# Mutating a minibinder against a PAS domain protein from Thalassobaculum

The binder covers a surface where a short helix and its neighbouring loops lie beside a β-sheet, with hydrophobic side chains bordered by charged ones. This surface belongs to a PAS domain-containing protein from Thalassobaculum. All structures and binding outcomes here are predictions, with no experimental measurements behind them.

Target sequence: MPAPKQSDFELNWTIAREASLGPGDESALLAEANRRLFRRWMAAGRGEWMVPRDAFDVVELGSVIGSLCVYDRDEAADDYLCRVFGGAVVADLGVDMTGQYMSSYPAQLGDAVRRGYDTARTSRWPYVSTHLLIRSERDDFYRREDGRVLHEKLILPVTRSGRGIDCFITHVARLPADALRGVFPIADAGPSGVA

Starting binder, 79 residues: PDSRLYLHFVQKLREAIKKFKKKKSDSESREADDEDDKEEFMDDLEEIFEEFANEDDVDDEEIEKMRFLKRFIEYIFDI

Structure prediction before any mutation:
């Protein structure tokens, strides 16, 4: 007999899907802005081992600046330093990570977030995750009034130094609520009767 | 949704970036004017931001968004 799911609501961070992207995988991206960024990344990488950070200028990023997170790799710390954390992302998450290391996330979230950046760094290919945040009464880190936010997060590995992948331009696209249908069984069975 | 005024000033930032990039690619002086070019670029960015922040029709959210964009440009160009 199933007990009531949660006697107390918490903000849940659930990854519905995640993948490294390769050539031809643009159609796997749900958000048009992510498709445009992936195309730019692919075009900038032609003929080179690594995509330079300066291949992305204000023309490509200005329209999405509020939804960007940028991390620099810090090899000495074995960590990632947040250099830019967009205001729309702050609004969805309830925290501003600018100037913070990725290891300062709460442990469960930090492990999931870090996996994407580690994967993109070692593969040198973009990484996508689609994830759901559900409002929690006990977790001020993810406070949300309406209870549900669906993100498509695209991580673009680039090089600032020319010697290796050391920067990650991340775009967090907010997806419409109906994009949850059929993406993952957990998204269809959400606590508010989403399915 | 961004206001027309906000987008107008984003275009001004694009033009400042284009001007800075053109000066670097022209290479009239090898190293001597790199710091002068960066200082001029910083001044251009600050002037554009101050003009925007002083507009009567912008709200605080748009001002903060422009400030974040300026900060991003500064990060990208190491200034």
């Amino acid at each position: 007999m199933p007990a009531p799911k949660q006697s107390d609501f918490e903000l849940n961070w659930t990854i519905a899907r995640e993948a490294s992207l390769g050539p031809g995988d643009e159609s796997a991206l749900l958000a048009e802005a992510n498709r445009r960024l992936f195309r730019r990344w692919m075009a900038a990488g032609r003929g080179e081992w690594m995509v330079p950070r300066d291949a992305f200028d204000v023309v490509e990023l200005g329209s999405v600046i509020g939804s960007l997170c940028v991390y620099d790799r810090d090899e000495a710390a074995d960590d990632y330093l947040c250099r830019v954390f967009g205001g729309a992302v702050v609004a969805d998450l309830g925290v501003d990570m600018t100037g913070q290391y990725m290891s300062s996330y709460p442990a469960q979230l930090g492990d999931a977030v870090r996996r994407g950046y580690d994967t993109a760094r070692t593969s040198r290919w973009p990484y996508v995750s689609t994830h759901l945040l559900i409002r929690s009464e006990r977790d001020d880190f993810y406070r949300r009034e309406d209870g549900r936010v669906l993100h498509e997060k695209l991580i673009l590995p680039v090089t600032r130094s020319g010697r290796g992948i050391d920067c990650f331009i991340t775009h967090v696209a907010r997806l419409p609520a109906d994009a949850l249908r059929g993406v993952f069984p957990i998204a269809d069975a959400g606590p508010s009767g989403v399915a | 949704p961004d206001s027309r005024l906000y987008l107008h000033f984003v275009q001004k930032l694009r033009e400042a970036i284009k001007k800075f990039k053109k000066k670097k690619s022209d290479s009239e002086s090898r190293e001597a004017d790199d710091e002068d070019d960066k200082e001029e670029f910083m001044d251009d960015l600050e002037e554009i931001f101050e003009e925007f922040a002083n507009e009567d029709d912008v709200d605080d959210e748009e001002i903060e968004k422009m400030r974040f964009l300026k900060r991003f440009i500064e990060y990208i160009f190491d200034i």

The binder meets the target with its first and third helices. Each round mutates the reference, meaning the best design so far, and is judged against it.

## Round 1: I76L

Binder I76, in helix 3, rests against target R53 and shares a backbone hydrogen bond with it. With I76L, the modelled complex seems about as tightly bound as before.

Leucine keeps both interactions, as suits a side chain of equal size, and binder Y6 gains a hydrogen bond to the backbone of target G62. The starting design remains the reference.

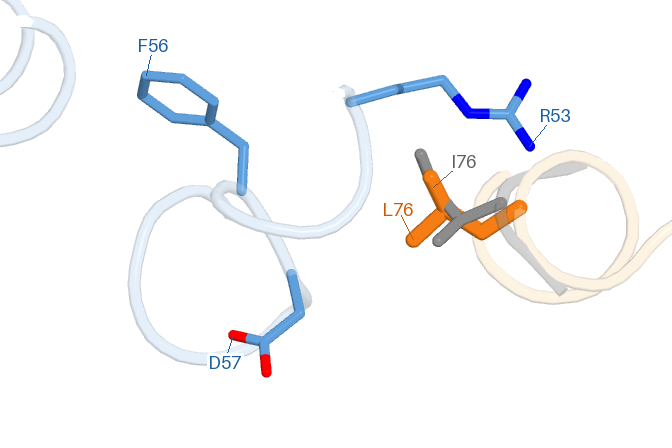
I76L near target R53, F56 and D57, with the old side chain gray, the new one orange and target residues blue. Throughout, dashed lines are the polar contacts of just the one model drawn; the text goes by what most predictions agree on, which may be fewer bonds.

## Round 2: R14F

Binder R14, in helix 1, lies against target V59. Compared with the reference, the binder carrying R14F shows a loss of predicted affinity.

The variant cannot be placed reliably on the target and is discarded. A rigid, uncharged ring may be a poor substitute for a flexible, positive side chain near target D57.

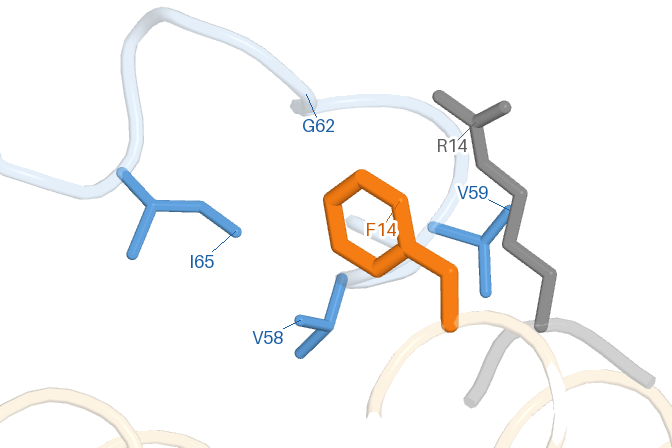
R14F beside target V58, V59, G62 and I65.

## Round 3: K65Y

Binder K65, in helix 3, only grazes target I65. Given K65Y, the binder is expected to hold the target about as strongly.

The tyrosine meets target G66. Elsewhere, binder Y75 gains a backbone hydrogen bond to target R53, while binder F72 loses touch with target V70. These changes may offset one another, and lysine stays.

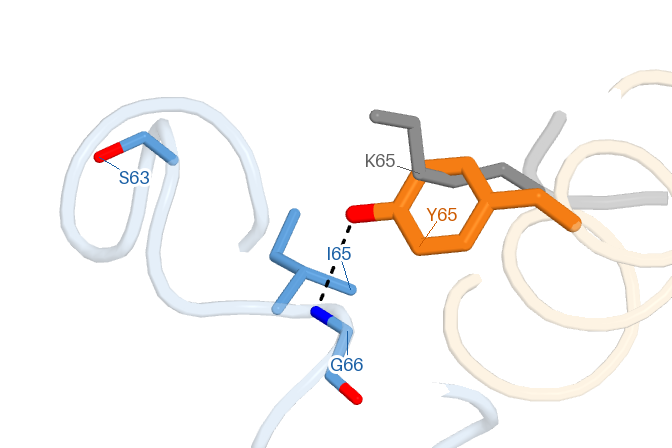
K65Y beside target S63, I65 and G66.

## Round 4: Y6I

Binder Y6, in helix 1, brushes target I65. For this binder, Y6I is predicted to be roughly neutral for binding.

Isoleucine makes no lasting contact, which suggests that the tyrosine contributes little in this design. The reference is unchanged.

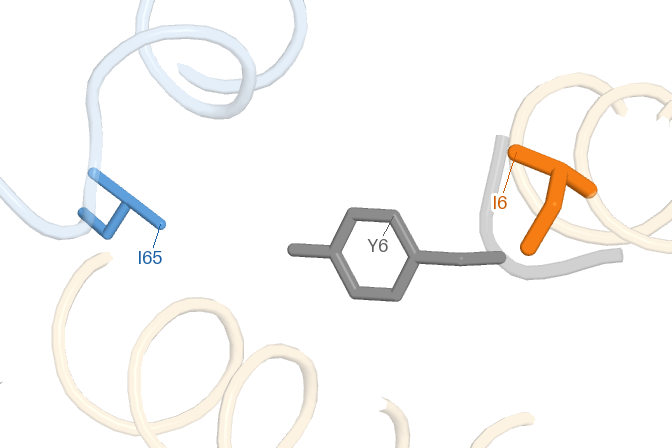
Y6I near target I65.

## Round 5: R14E + L69Q

Binder R14 touches target V59, and L69, in helix 3, touches target I65. Against the reference, R14E + L69Q is predicted to make a poorer binder.

No dependable binding arrangement emerges, and the pair is dropped. Glutamate could repel target D57, and glutamine puts a polar amide against a hydrophobic surface, but this round cannot separate the effects.

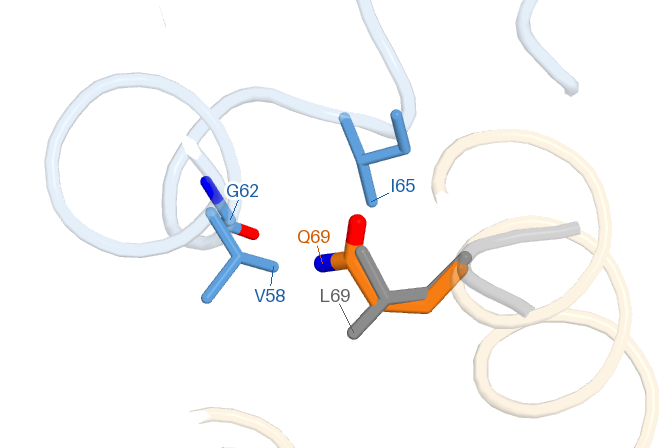
L69Q laid onto the earlier design's pose, near target V58, G62 and I65.

## Round 6: R14K

Binder R14 again starts against target V59. With R14K, the computed complex appears just about as tightly bound.

Lysine preserves that contact. Taken with round 2, this suggests that the position suits a long, flexible, positive side chain. Arginine is retained.

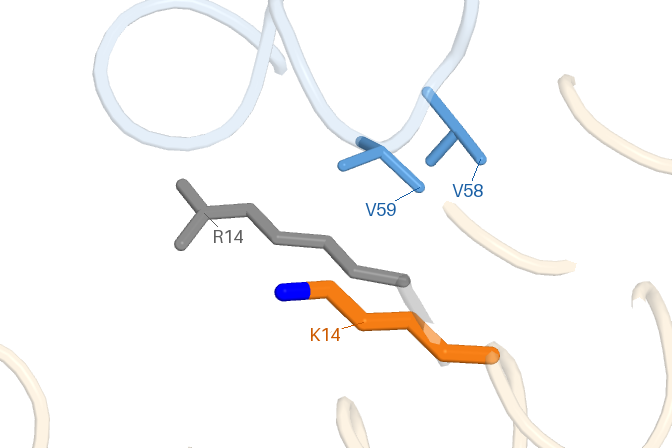
R14K beside target V58 and V59.

## Round 7: I76A

Binder I76 meets target R53 through both packing and a backbone hydrogen bond. Relative to the reference, the binder carrying I76A gains predicted affinity.

Alanine gives up the packing but keeps the hydrogen bond. Binder Y75 now reaches target R160 and binder Y6 hydrogen-bonds to the backbone of target G62, although binder F72 loses target V84. Since the equally bulky leucine made little difference, a smaller side chain probably lets helix 3 settle more comfortably. This variant becomes the reference.

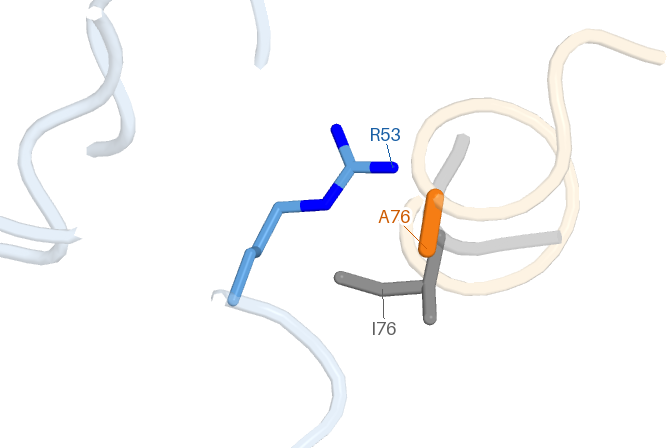
I76A beside target R53.

## Round 8: L69K

In the new reference, binder L69 nestles among target V58, G62 and I65. With L69K, the binder is expected to grip the target much less strongly.

Its position on the target becomes uncertain. The likely cost is burying a charge on a nonpolar patch, so leucine stays.

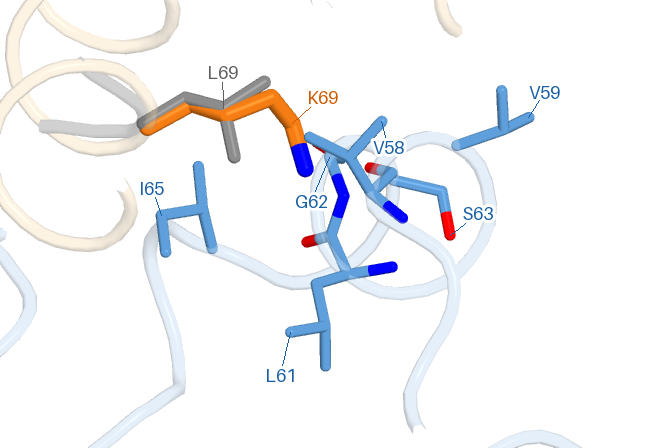
L69K laid onto the earlier design's pose, near target V58, L61, G62 and I65.

## Round 9: Y75R + F77W

Binder Y75, in helix 3, hydrogen-bonds to target R53 and D72 and lies against both, as well as V70, R83, R160 and C167. Binder F77 just skims target R53. For this binder, Y75R + F77W is predicted to hinder binding severely.

The pair yields no trustworthy complex and is rejected. Arginine would remove a well-embedded ring and add positive charge among target arginines, though the bulkier tryptophan could also be responsible.

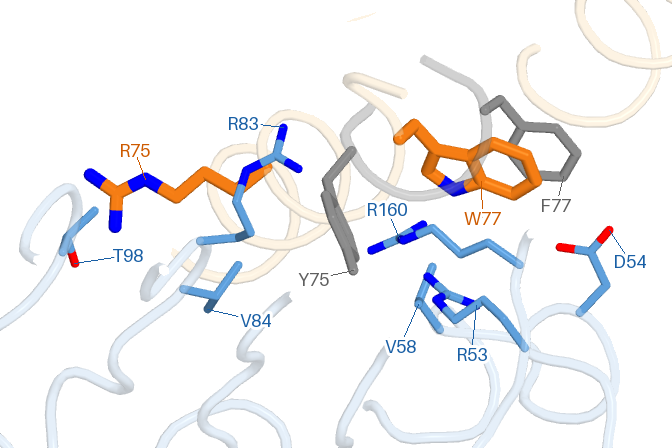
Y75R + F77W near target R53, D54, R83, V84 and R160.

## Round 10: D78I

Binder D78, in the tail after helix 3, forms a salt bridge with target R160. Against the reference, D78I is predicted to leave a far poorer binder.

No convincing pose is found. Isoleucine cannot pair with arginine, so the salt bridge probably helps secure this end of the binder. Aspartate is kept.

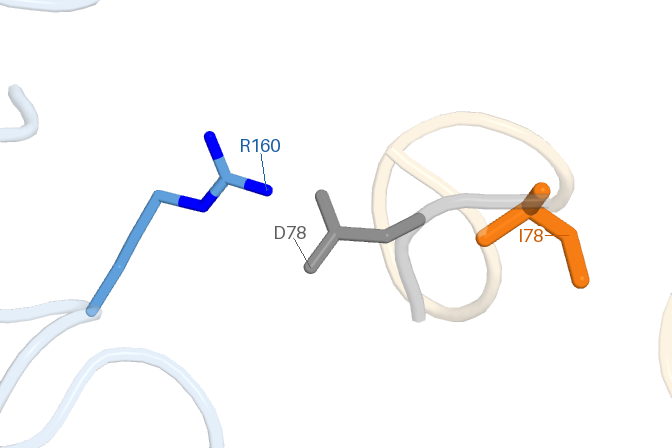
D78I beside target R160.

## Round 11: I73F + Y75R

Binder I73, in helix 3, leans on target V58, while binder Y75 sits among target R53, V70, D72 and R83. With I73F + Y75R, the modelled complex seems much more loosely bound.

The binder has no well-defined placement, and neither mutation is kept. Y75R is shared with round 9, which makes it the natural suspect, but it is not tested alone and phenylalanine might crowd target V58.

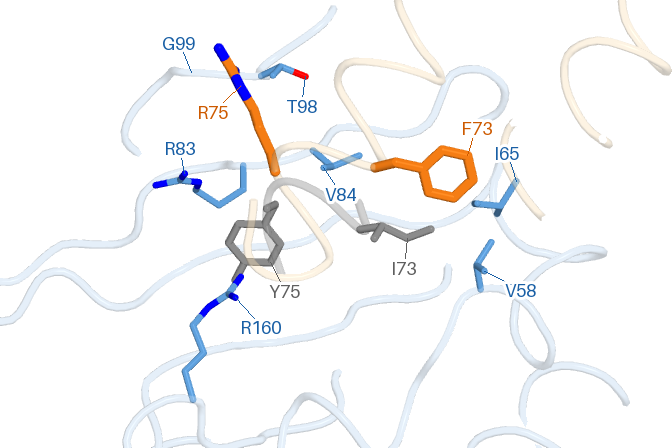
I73F + Y75R near target V58, R83, V84 and R160.

## Round 12: F72W

Binder F72, in helix 3, fits against target L61, I65 and V70. Compared with the reference, the binder carrying F72W has lower predicted affinity.

The resulting pose is too uncertain to interpret. Tryptophan may be too large for this hydrophobic hollow, and phenylalanine remains.

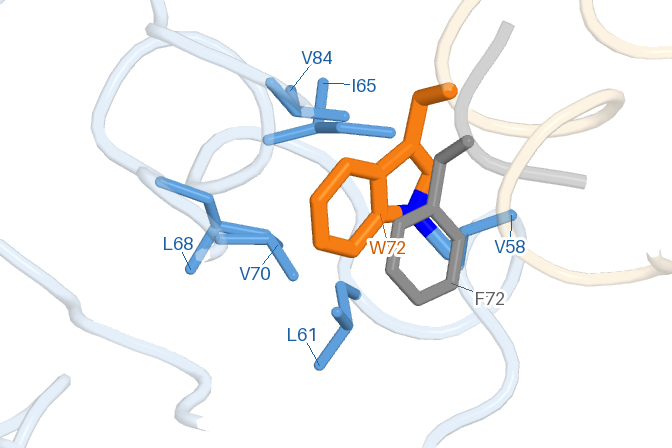
F72W among target L61, I65, L68, V70 and V84.

## Round 13: L69Q

Binder L69 covers target V58, G62 and I65. Given L69Q alone, the binder is expected to bind far less strongly.

It finds no reliable seat and is discarded. Glutamine is uncharged, so together with round 8 this suggests that polarity itself is unwelcome here. It could also account for the loss in round 5, although that round used an earlier reference.

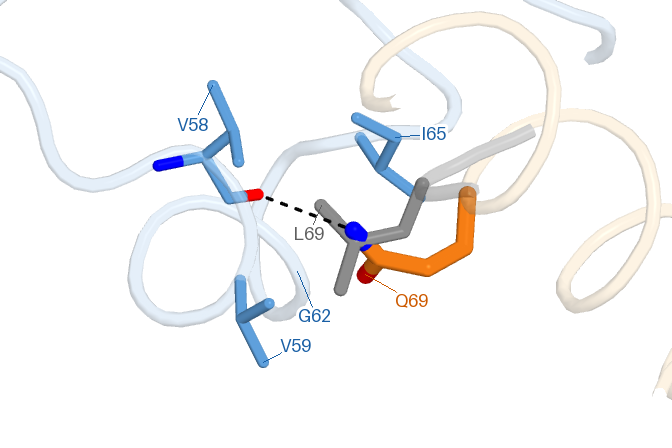
L69Q beside target V58, V59, G62 and I65.

## Round 14: Y75W

Binder Y75 hydrogen-bonds to target R53 and D72 and also touches V70, R83, R160 and C167. For this binder, Y75W is predicted to help binding greatly.

Tryptophan keeps a hydrogen bond to target D72 and has a backbone hydrogen bond to R53. It still lies against target R53, V70, R83 and C167, and it leaves R160 while reaching I169. Elsewhere, binder Y6, L69 and F72 gain packing against target G62, L61 and L68, respectively.

The larger ring probably fills the site better, while its NH can donate a hydrogen bond as the tyrosine hydroxyl can. This variant is the new reference.

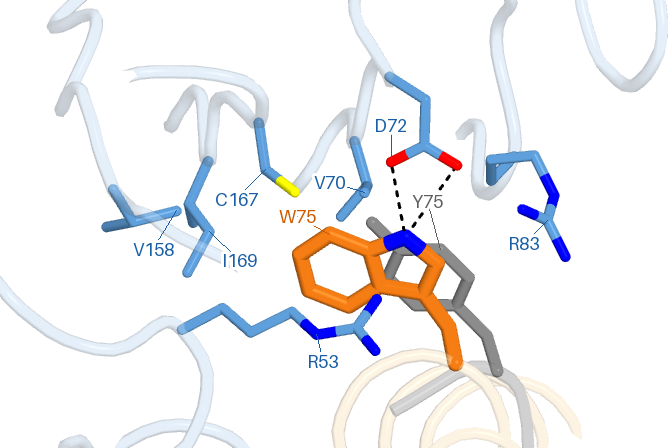
Y75W among target R53, V70, D72, R83, C167 and I169.

## Round 15: A53K + F68L

Binder A53, in helix 2, has no persistent target contact, and binder F68, in helix 3, lightly touches target I65, F85 and G87. Against the reference, A53K + F68L is predicted to give a better binder.

The lysine also stays clear of the target. The leucine settles against target I65 and G86, while binder F72 loses target I65. Leucine may fit this edge more snugly, but an indirect effect of lysine cannot be excluded. Both mutations are carried forward.

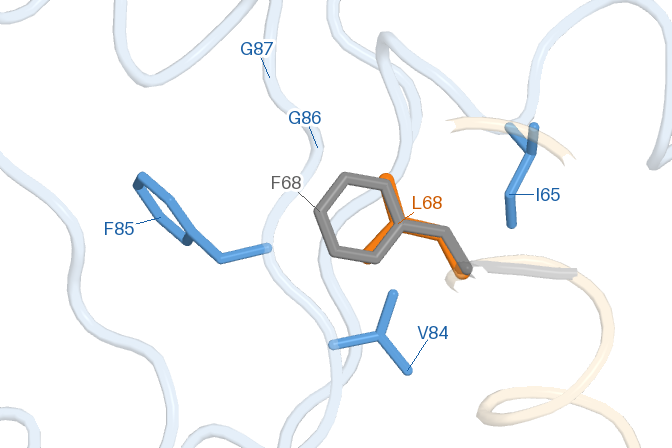
F68L beside target I65, F85, G86 and G87.

## The design with A53K + F68L + Y75W + I76A

The round 15 design is the best overall. It has a confidently modelled interface and is predicted to bind far better than the starting design.

Final binder: PDSRLYLHFVQKLREAIKKFKKKKSDSESREADDEDDKEEFMDDLEEIFEEFKNEDDVDDEEIEKMRLLKRFIEWAFDI

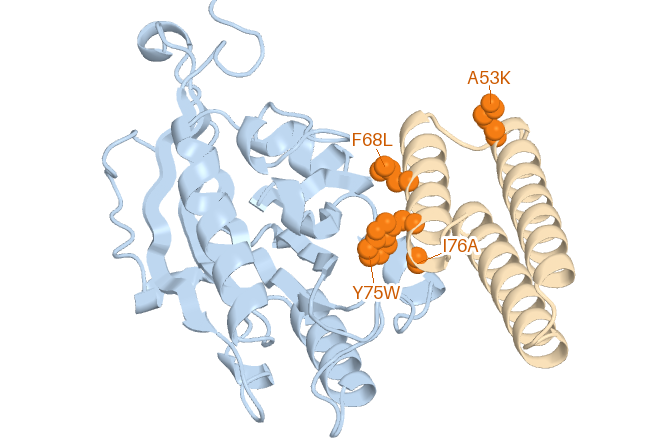
The final complex, with the target pale blue, the binder pale orange and side chains that differ from the start as orange spheres.

## What this target wants from a binder

The predictions favor a hydrophobic face on helix 3. Binder L69 covers target V58, L61, G62 and I65, with binder I73 alongside on V58. Binder F72 sits against target L61, L68, V70 and I169. Position 75 does best with tryptophan, which combines broad packing with a hydrogen bond to target D72. Small alanine is preferred at 76, where a backbone hydrogen bond holds target R53. Leucine at 68 is supported only together with A53K.

Around this core, the predictions favor complementary charges. Binder D78 pairs with target R53 and R160 in the final model, and binder R14 pairs with target D57 while lying on V58 and V59. Lysine also serves at 14, and positions 6 and 65 tolerated their substitutions in the starting design.

They argue against polar or charged residues at 69, tryptophan at 72, phenylalanine at 14 and a hydrophobic replacement for D78. Arginine at 75 and glutamate at 14 are also suspect, although each was tested only alongside another mutation.